# Side-chain swaps in an antibody Fv against DNA-binding protein G5P

The target was DNA-binding protein G5P: MSVKVTVLKNEIDERGGSFKNDAGDNVEYTTRKQKAKLETGGFAYPFDVRLDKGQPGYPEGEYELDIESMLQVNKGVASLSKFTVLRPLHKAAPRAATP

The starting Fv (heavy chain H: and light chain L:, each numbered sequentially) was: VH: QVQLVQSGAEVKKPGASVKVSCKASGYTFTRASIHWVRQAPGQGLEWVGWIMPINGVTFYAQKFRGRVTMTRDTSISTAYMELSRLRSDDTAVYYCARIDYSSDTGPFDYWGRGTLVTVSS VL: QAVLTQPPSVSGAPGQRVTISCTGSSSNEVNPKYVHWYQQLPGTAPKLLIYGNNKRPSGVPDRFSGSKSGTSASLAITGLQAEDEADYYCQSLAKKNNAPVFGGGTQLTVL

Co-folded model of the target and the binder:
Amino acid sequence: MSVKVTVLKNEIDERGGSFKNDAGDNVEYTTRKQKAKLETGGFAYPFDVRLDKGQPGYPEGEYELDIESMLQVNKGVASLSKFTVLRPLHKAAPRAATP
Amino acid sequence: QVQLVQSGAEVKKPGASVKVSCKASGYTFTRASIHWVRQAPGQGLEWVGWIMPINGVTFYAQKFRGRVTMTRDTSISTAYMELSRLRSDDTAVYYCARIDYSSDTGPFDYWGRGTLVTVSS
Amino acid sequence: QAVLTQPPSVSGAPGQRVTISCTGSSSNEVNPKYVHWYQQLPGTAPKLLIYGNNKRPSGVPDRFSGSKSGTSASLAITGLQAEDEADYYCQSLAKKNNAPVFGGGTQLTVL
Repeated sequence: MSVKVTVLKNEIDERGGSFKNDAGDNVEYTTRKQKAKLETGGFAYPFDVRLDKGQPGYPEGEYELDIESMLQVNKGVASLSKFTVLRPLHKAAPRAATP
Repeated sequence: QVQLVQSGAEVKKPGASVKVSCKASGYTFTRASIHWVRQAPGQGLEWVGWIMPINGVTFYAQKFRGRVTMTRDTSISTAYMELSRLRSDDTAVYYCARIDYSSDTGPFDYWGRGTLVTVSS
Repeated sequence: QAVLTQPPSVSGAPGQRVTISCTGSSSNEVNPKYVHWYQQLPGTAPKLLIYGNNKRPSGVPDRFSGSKSGTSASLAITGLQAEDEADYYCQSLAKKNNAPVFGGGTQLTVL
């Protein structure tokens, strides 16, 4: 059973800021997201595709959520990476076009 | 230590296809995008497209859509670019280059040595 | 259509300073955030020279420097040496889809 993700915009919404920690150091943070739609179980949800720093944004289009690639196991505990991994939607090969 | 080793030069006739390989070493292959950039003789650099090795997602420059296919084999850390329906103006050196996901600014920090593809009648 | 414009050629004598400009077509077409520079010696692959507008990777001498203002960027080379004779490319991203865009390249001749 696949979870479908439609990337709605090429645009990467990049948000950053800074704050000073207790030691007075300037600490910066950044998030990089693309707007998407997630579909599972007959329902559709607003969804943010979270990207890593230098990762390219996904082209607009339809994908499957690659849950297996997002799985992490630390000290016997499974969790999902905060960075979204999508895979190309697996489609039947087009029929050969005859003239 | 990061290394991108490309396949050897190719000579093709118009209408044929060519497949160039780029074998990566010295880093985690799935933690960088692989880009293909070409350079015709005496000309500048022209971006062809990229592939995300973790999932095989691709993005191609409009000029090459419909003629280029980028793939990878993560088991041997190798990316491929196939260009079909070749014509004489596809004669160029084809480079692979990477952008590391840990980079804040995203330069092409490592390049292959290039693969000359010559298309002649 | 995002375009980065560079002069086709520049020249200078040994010891002199040269600059190479890189100008984006507009801020609506070229992402103004980061410009990178590559050096291509004759017969070789491009090599990263300057990244993130003004940062040098390890091994690049400090006589190479970069700057950026808006959609315009500049590479400066001081104390020109014969081995600096090469092609230089700037690179940024198209704003619409984040596709890499290279400038047309600048051939530097050391006189």

All structures and binding outcomes were computational predictions rather than measurements.

## 1. H:Tyr101 and H:Asp104

With glutamine in place of both H:Tyr101 and H:Asp104, the Fv was predicted to be a far inferior binder. The tyrosine had lain against target Gln55 and Pro56, its backbone hydrogen-bonded to Gly54, while the aspartate paired with target Lys53. The variant could not be placed reliably, perhaps for want of the ring, the charge or both.

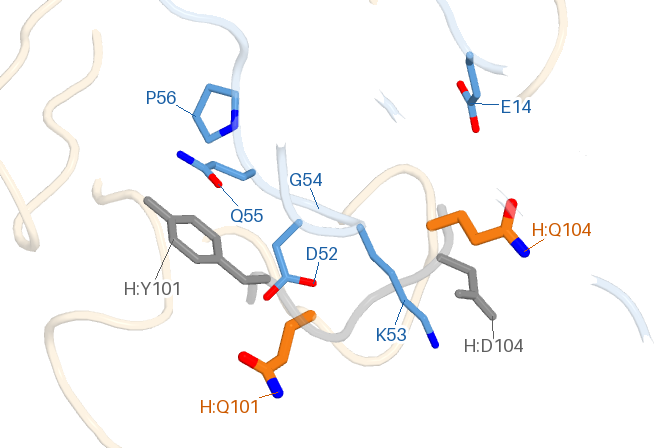
Glutamines at H:101 and H:104 (orange) are overlaid on the earlier pose, with the old side chains gray and target residues, including Lys53 and Pro56, blue. Throughout, dashed lines are the polar contacts of just the one model drawn; the text follows the consensus of the predictions, so the two can differ.

## 2. H:Ser33, H:Gly56 and H:Ser103

For tyrosine in place of H:Ser33 and H:Gly56, with phenylalanine in place of H:Ser103, predicted binding was sharply down. The originals had respectively touched target Pro56, grazed Pro88 and bonded to Gly54's backbone. No dependable pose emerged, suggesting crowding by at least one new ring.

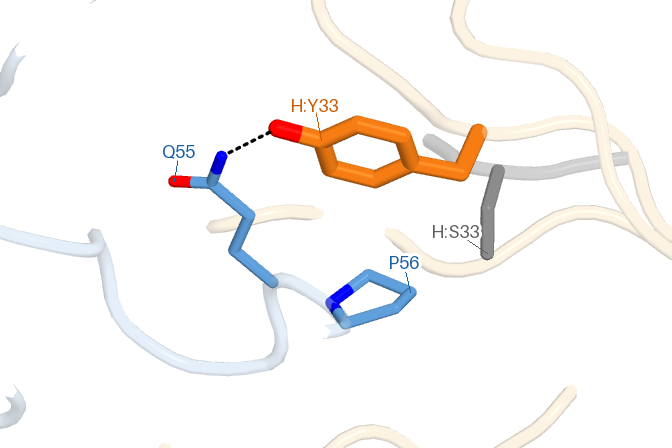
Tyrosine at H:33 is shown with target Gln55 and Pro56.

## 3. H:Thr58, H:Ser102 and L:Lys55

With proline in place of H:Thr58, aspartate in place of H:Ser102 and serine in place of L:Lys55, the modelled interaction suffered greatly. The threonine had only brushed target Pro59 and the serine target Lys53, while the lysine lacked a regular partner. Such marginal contacts did not explain why the pose became uncertain.

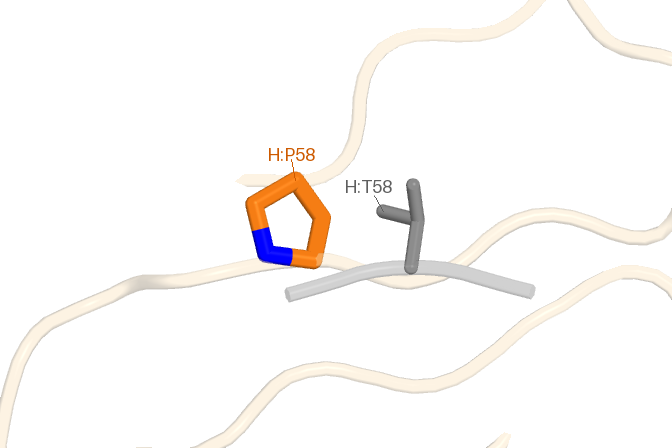
Proline at H:58 is shown, with no target residue close enough to draw.

## 4. L:Pro32

Isoleucine in place of L:Pro32 gave a binder predicted to be roughly equivalent. Neither residue engaged the target consistently, and the baseline stood.

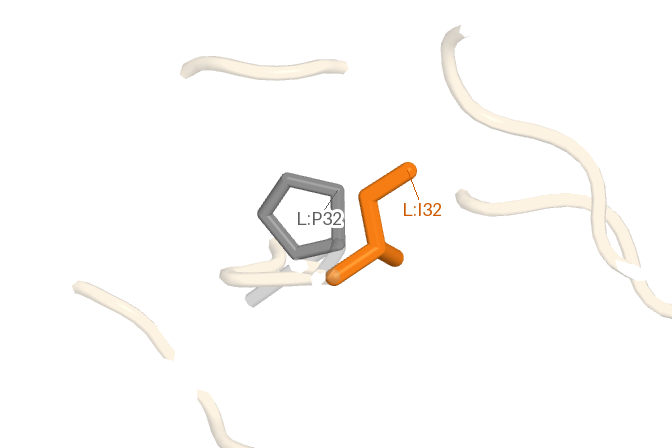
Isoleucine at L:32 is shown, with no target residue nearby.

## 5. H:Ile54 and H:Ser103

For arginine in place of H:Ile54 and threonine in place of H:Ser103, computed binding was about flat. Arginine preserved the contact with target Val85 and added a hydrogen bond to Ser69's backbone. Threonine kept the main-chain bond to target Gly54. Neither swap was retained here.

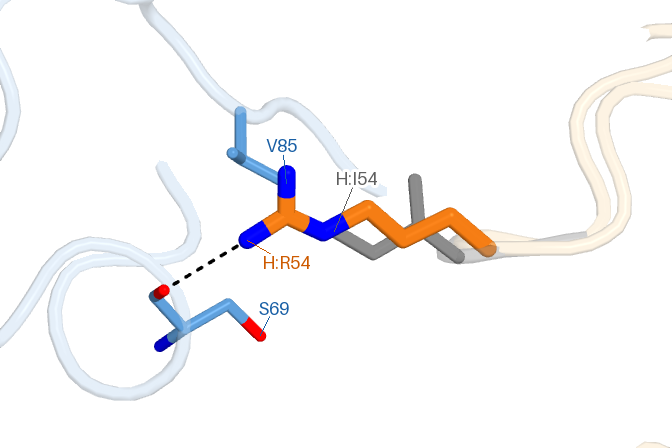
Arginine at H:54 appears with target Ser69 and Val85.

## 6. H:Trp50 and H:Ser103

With alanine in place of H:Trp50 and glutamine in place of H:Ser103, the predicted interaction suffered severely, leaving no reliable pose. The indole had covered target Pro56 and Pro59, which a methyl group could hardly span, although altering the serine bonded to target Gly54 may also have mattered.

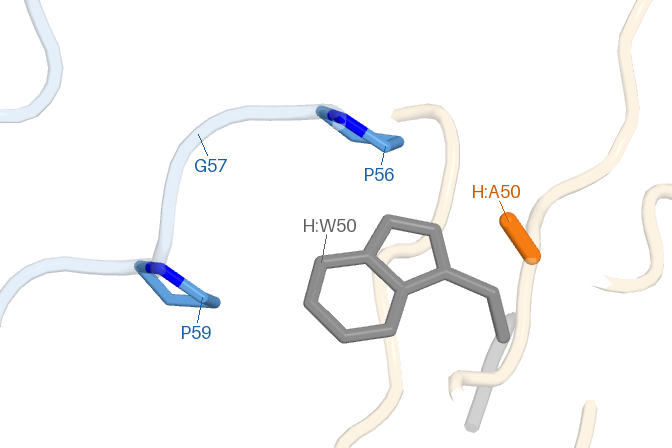
Alanine at H:50 appears with target Pro56, Gly57 and Pro59.

## 7. H:Ser33 and L:Asn98

Valine in place of H:Ser33 and aspartate in place of L:Asn98 yielded a binder expected to be about equivalent. Valine still met target Pro56, though H:Tyr101 no longer did. Aspartate grazed target Ile12, where asparagine had grazed Asn10 too. The baseline was unchanged.

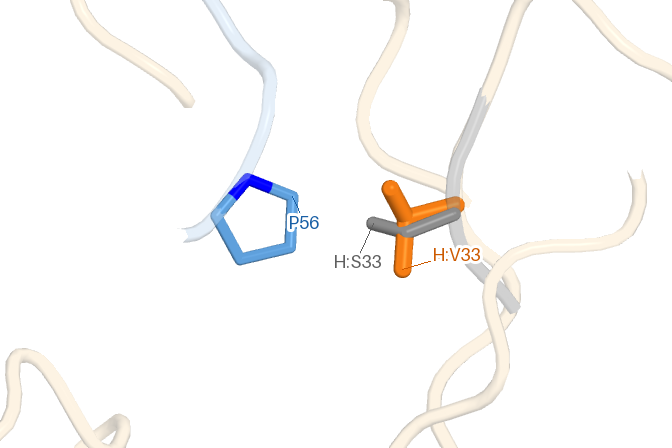
Valine at H:33 is shown with target Pro56.

## 8. H:Ser33

For tyrosine in place of H:Ser33 alone, predicted binding was far down, with no trustworthy pose. This swap therefore sufficed for a loss like that of variant 2. The space beside target Pro56 apparently admitted serine or valine, but not an aromatic ring.

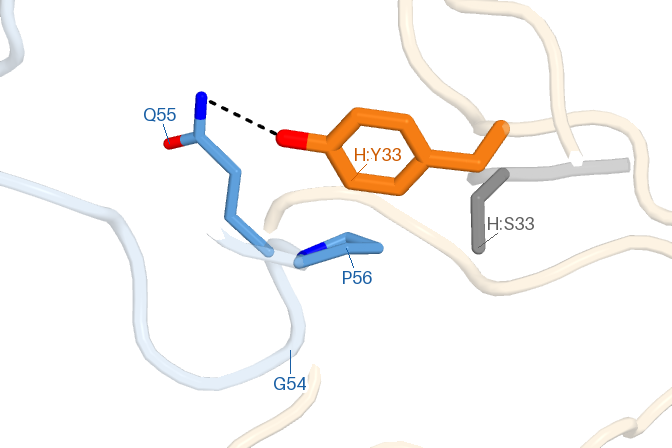
Tyrosine at H:33 appears with target Gly54, Gln55 and Pro56.

## 9. H:Ile54, L:Leu93 and L:Asn98

With arginine in place of H:Ile54 and L:Leu93, and aspartate in place of L:Asn98, the modelled interaction benefited, and this variant became the baseline. H:Arg54 stayed against target Val85, and L:93 still lacked a steady partner. L:Asp98 lightly touched target Ile12, Arg32 and Gly57. Attraction to Arg32 may have helped, but H:Arg54 and L:Asp98 had each appeared in a neutral variant, so no single swap could be credited.

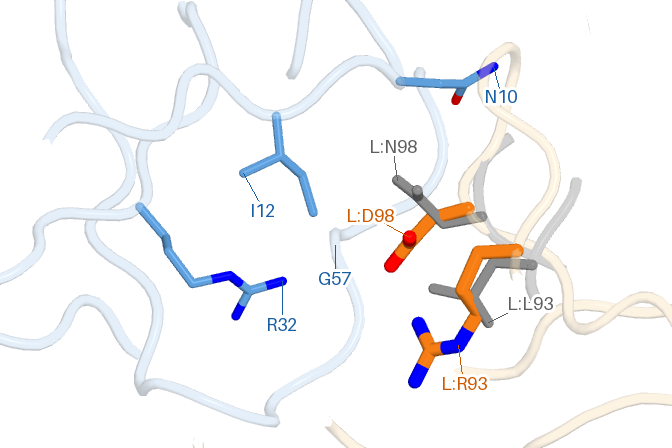
Aspartate at L:98 and arginine at L:93 appear with target Asn10, Ile12, Arg32 and Gly57.

## 10. H:Ser33, H:Tyr101 and L:Asp98

Aspartate in place of H:Ser33, asparagine in place of H:Tyr101 and threonine in place of L:Asp98 made a far inferior predicted binder, without a credible pose. Possible causes included a charge beside nonpolar target Pro56, loss of the ring against target Asp52, Gln55 and Pro56, and loss of the acid near target Arg32.

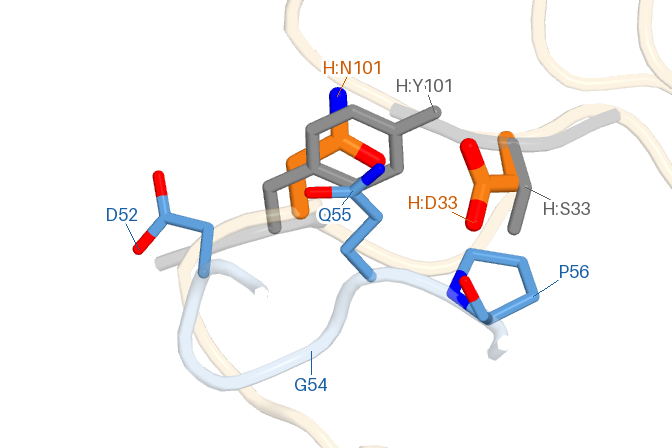
Asparagine at H:101 and aspartate at H:33 are overlaid on the earlier pose with target Asp52, Gly54, Gln55 and Pro56.

## 11. H:Trp50 and H:Asp104

For valine in place of H:Trp50 and tyrosine in place of H:Asp104, computed binding was steeply down, and the pose was unresolved. The swaps removed both the indole over target Pro56 and Pro59 and the salt bridge to target Lys53. Either loss could have been responsible.

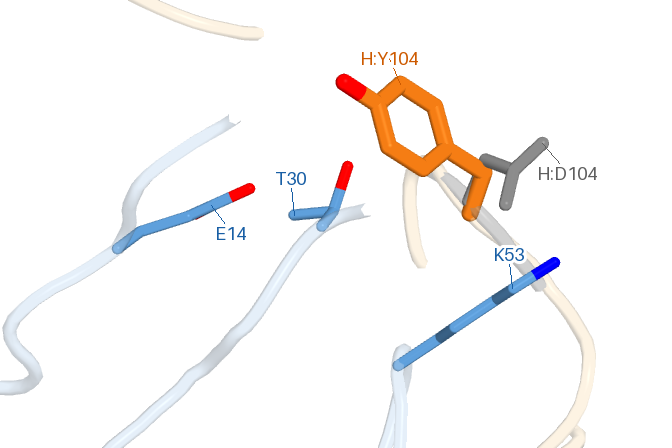
Tyrosine at H:104 is overlaid on the earlier pose with target Glu14, Thr30 and Lys53.

## 12. H:Ser33 and H:Pro107

With alanine in place of H:Ser33 and serine in place of H:Pro107, the predicted interaction benefited, and both swaps were kept. In CDR-H1, alanine retained the contact with target Pro56 and gained a backbone hydrogen bond to Gly54, perhaps because its smaller size allowed a closer approach. H:107 had no steady target contact before or after, but removing proline might have relaxed CDR-H3, where H:Ile99, H:Tyr101 and H:Asp104 newly met target Gly54, Lys53 and Thr30, respectively. H:Arg31 lost its salt bridge to target Asp52, and H:Met52 left target Pro56 and Tyr58.

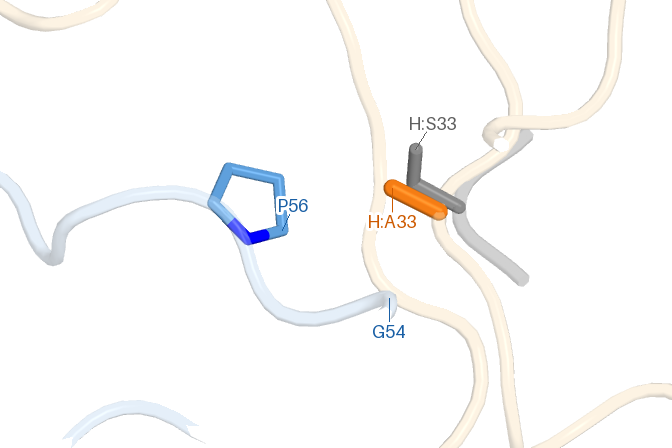
Alanine at H:33 is shown with target Gly54 and Pro56.

## 13. L:Lys95

With asparagine in place of L:Lys95, the Fv was predicted to be a superior binder and became the baseline. Lysine had only skimmed target Glu11 and Ile12, whereas asparagine rested against Glu11 and formed a main-chain hydrogen bond with Ile12. The shorter, neutral residue seemingly let CDR-L3 settle onto this loop. L:Lys96 also gained packing against target Glu11, H:Trp50 against Gly57 and H:Met52 against Pro56, although contacts with target Thr30 were lost.

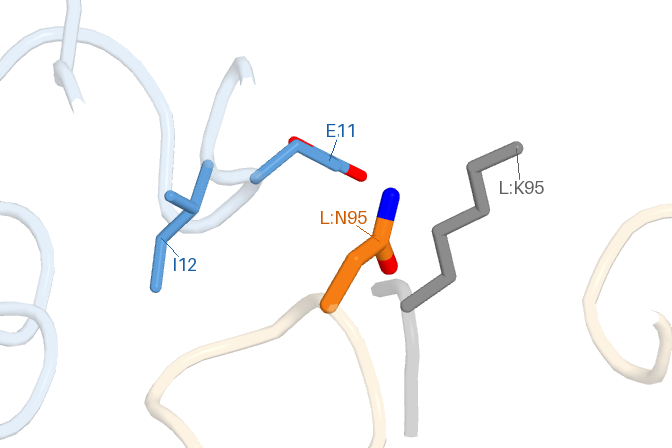
Asparagine at L:95 appears with target Glu11 and Ile12.

## 14. H:Met52, L:Asn95 and L:Lys96

For tyrosine in place of H:Met52, tryptophan in place of L:Asn95 and histidine in place of L:Lys96, predicted binding was far down. Tyrosine held target Gln55 and Pro56 but lost Gly54. Tryptophan made none of asparagine's contacts, and histidine traded the salt bridge with target Glu11 for a backbone bond. L:Asn97 lost hydrogen bonds to target Asn10, Gly57 and Tyr58, suggesting that CDR-L3 had been unseated.

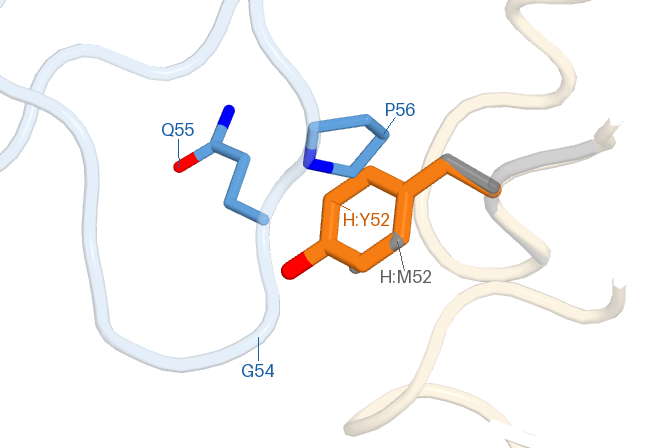
Tyrosine at H:52 appears with target Gly54, Gln55 and Pro56.

## 15. H:Asn55 and H:Val57

With tyrosine in place of H:Asn55 and tryptophan in place of H:Val57, the modelled interaction suffered. Asparagine's hydrogen bonds to target Tyr58 and the Leu86 backbone gave way to a tyrosine bond with Asp66. Tryptophan reached target Tyr63, Arg87 and Arg95, but both this position and H:Phe59 lost target Pro59. Broader CDR-H2 contact apparently did not compensate for the original fit.

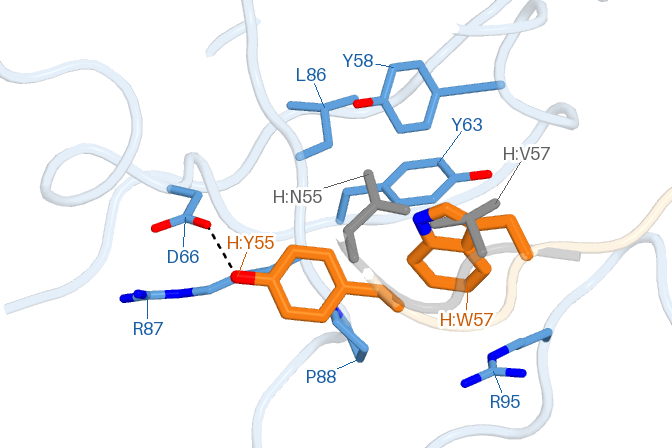
Tryptophan at H:57 and tyrosine at H:55 appear with target residues including Tyr58, Asp66, Arg87 and Pro88.

## 16. H:Ala33, H:Arg54 and L:Arg93

Serine in place of H:Ala33, isoleucine in place of H:Arg54 and glutamine in place of L:Arg93 produced a binder predicted to be far inferior. The pose shifted, serine lacked the backbone bond to target Gly54, and isoleucine scarcely reached Val85. Glutamine lost the salt bridge that L:Arg93 had by then formed with target Glu14. These effects could not be separated.

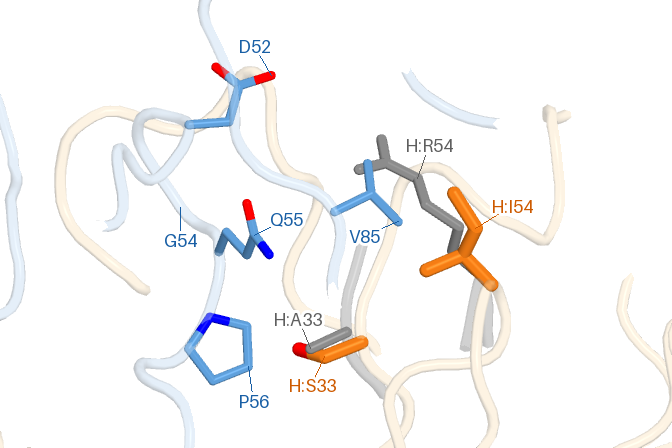
Serine at H:33 and isoleucine at H:54 appear with target residues including Gly54, Pro56 and Val85.

## 17. H:Val57 and H:Ile99

For tryptophan in place of H:Val57 and glutamine in place of H:Ile99, computed binding was sharply down. In a shifted pose, tryptophan gave up target Tyr58 and Pro59 for Leu86 and Arg87, while glutamine met target Pro56 instead of Gly54. H:Trp50 and H:Met52 also lost contacts along that loop, suggesting that added bulk or polarity had disturbed the fit.

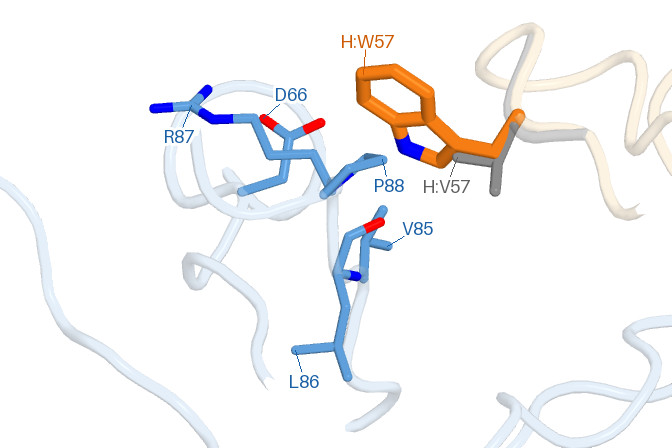
Tryptophan at H:57 appears with target Leu86, Arg87 and Pro88, with the old binder overlaid on the new pose.

## The final design and the target's preferences

Variant 13 was the best, with predicted binding far above that of the starting Fv. It carried H:Ala33, H:Arg54, H:Ser107, L:Arg93, L:Asn95 and L:Asp98.

Its sequence was: VH: QVQLVQSGAEVKKPGASVKVSCKASGYTFTRAAIHWVRQAPGQGLEWVGWIMPRNGVTFYAQKFRGRVTMTRDTSISTAYMELSRLRSDDTAVYYCARIDYSSDTGSFDYWGRGTLVTVSS VL: QAVLTQPPSVSGAPGQRVTISCTGSSSNEVNPKYVHWYQQLPGTAPKLLIYGNNKRPSGVPDRFSGSKSGTSASLAITGLQAEDEADYYCQSRANKNDAPVFGGGTQLTVL

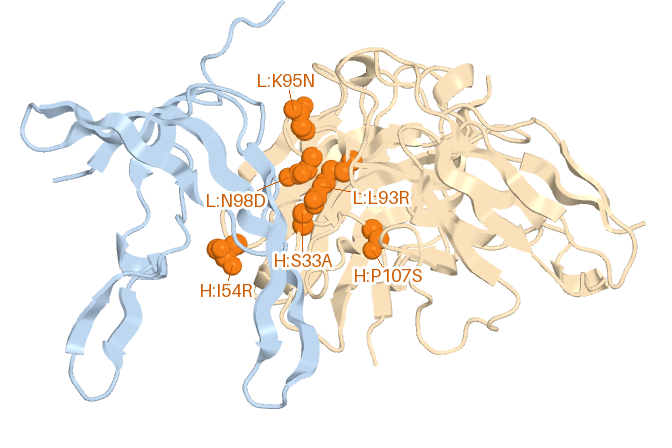
The final complex is shown with the target pale blue, the binder pale orange and the swapped side chains as orange spheres.

The predictions favored a close fit around the target loop from Lys53 to Pro59. This involved a small residue at H:33, aromatic H:Trp50, and nonpolar H:Met52, H:Val57, H:Phe59 and H:Ile99, with H:Tyr101 and H:Asp104 against target Lys53 and H:Asn55 bonding to target Tyr58 and Leu86. They also favored a polar CDR-L3, with compact asparagines at L:95 and L:97 bonding to the target backbone, and L:Arg93, L:Lys96 and L:Asp98 pairing with target Glu14, Glu11 and Arg32, respectively.

The clearest thing to avoid was tyrosine at H:33. On the evidence of combined swaps only, the predictions also disfavored removing the rings at H:50 and H:101 or the acid at H:104, and placing bulky aromatics at H:52, H:55, H:57 or L:95.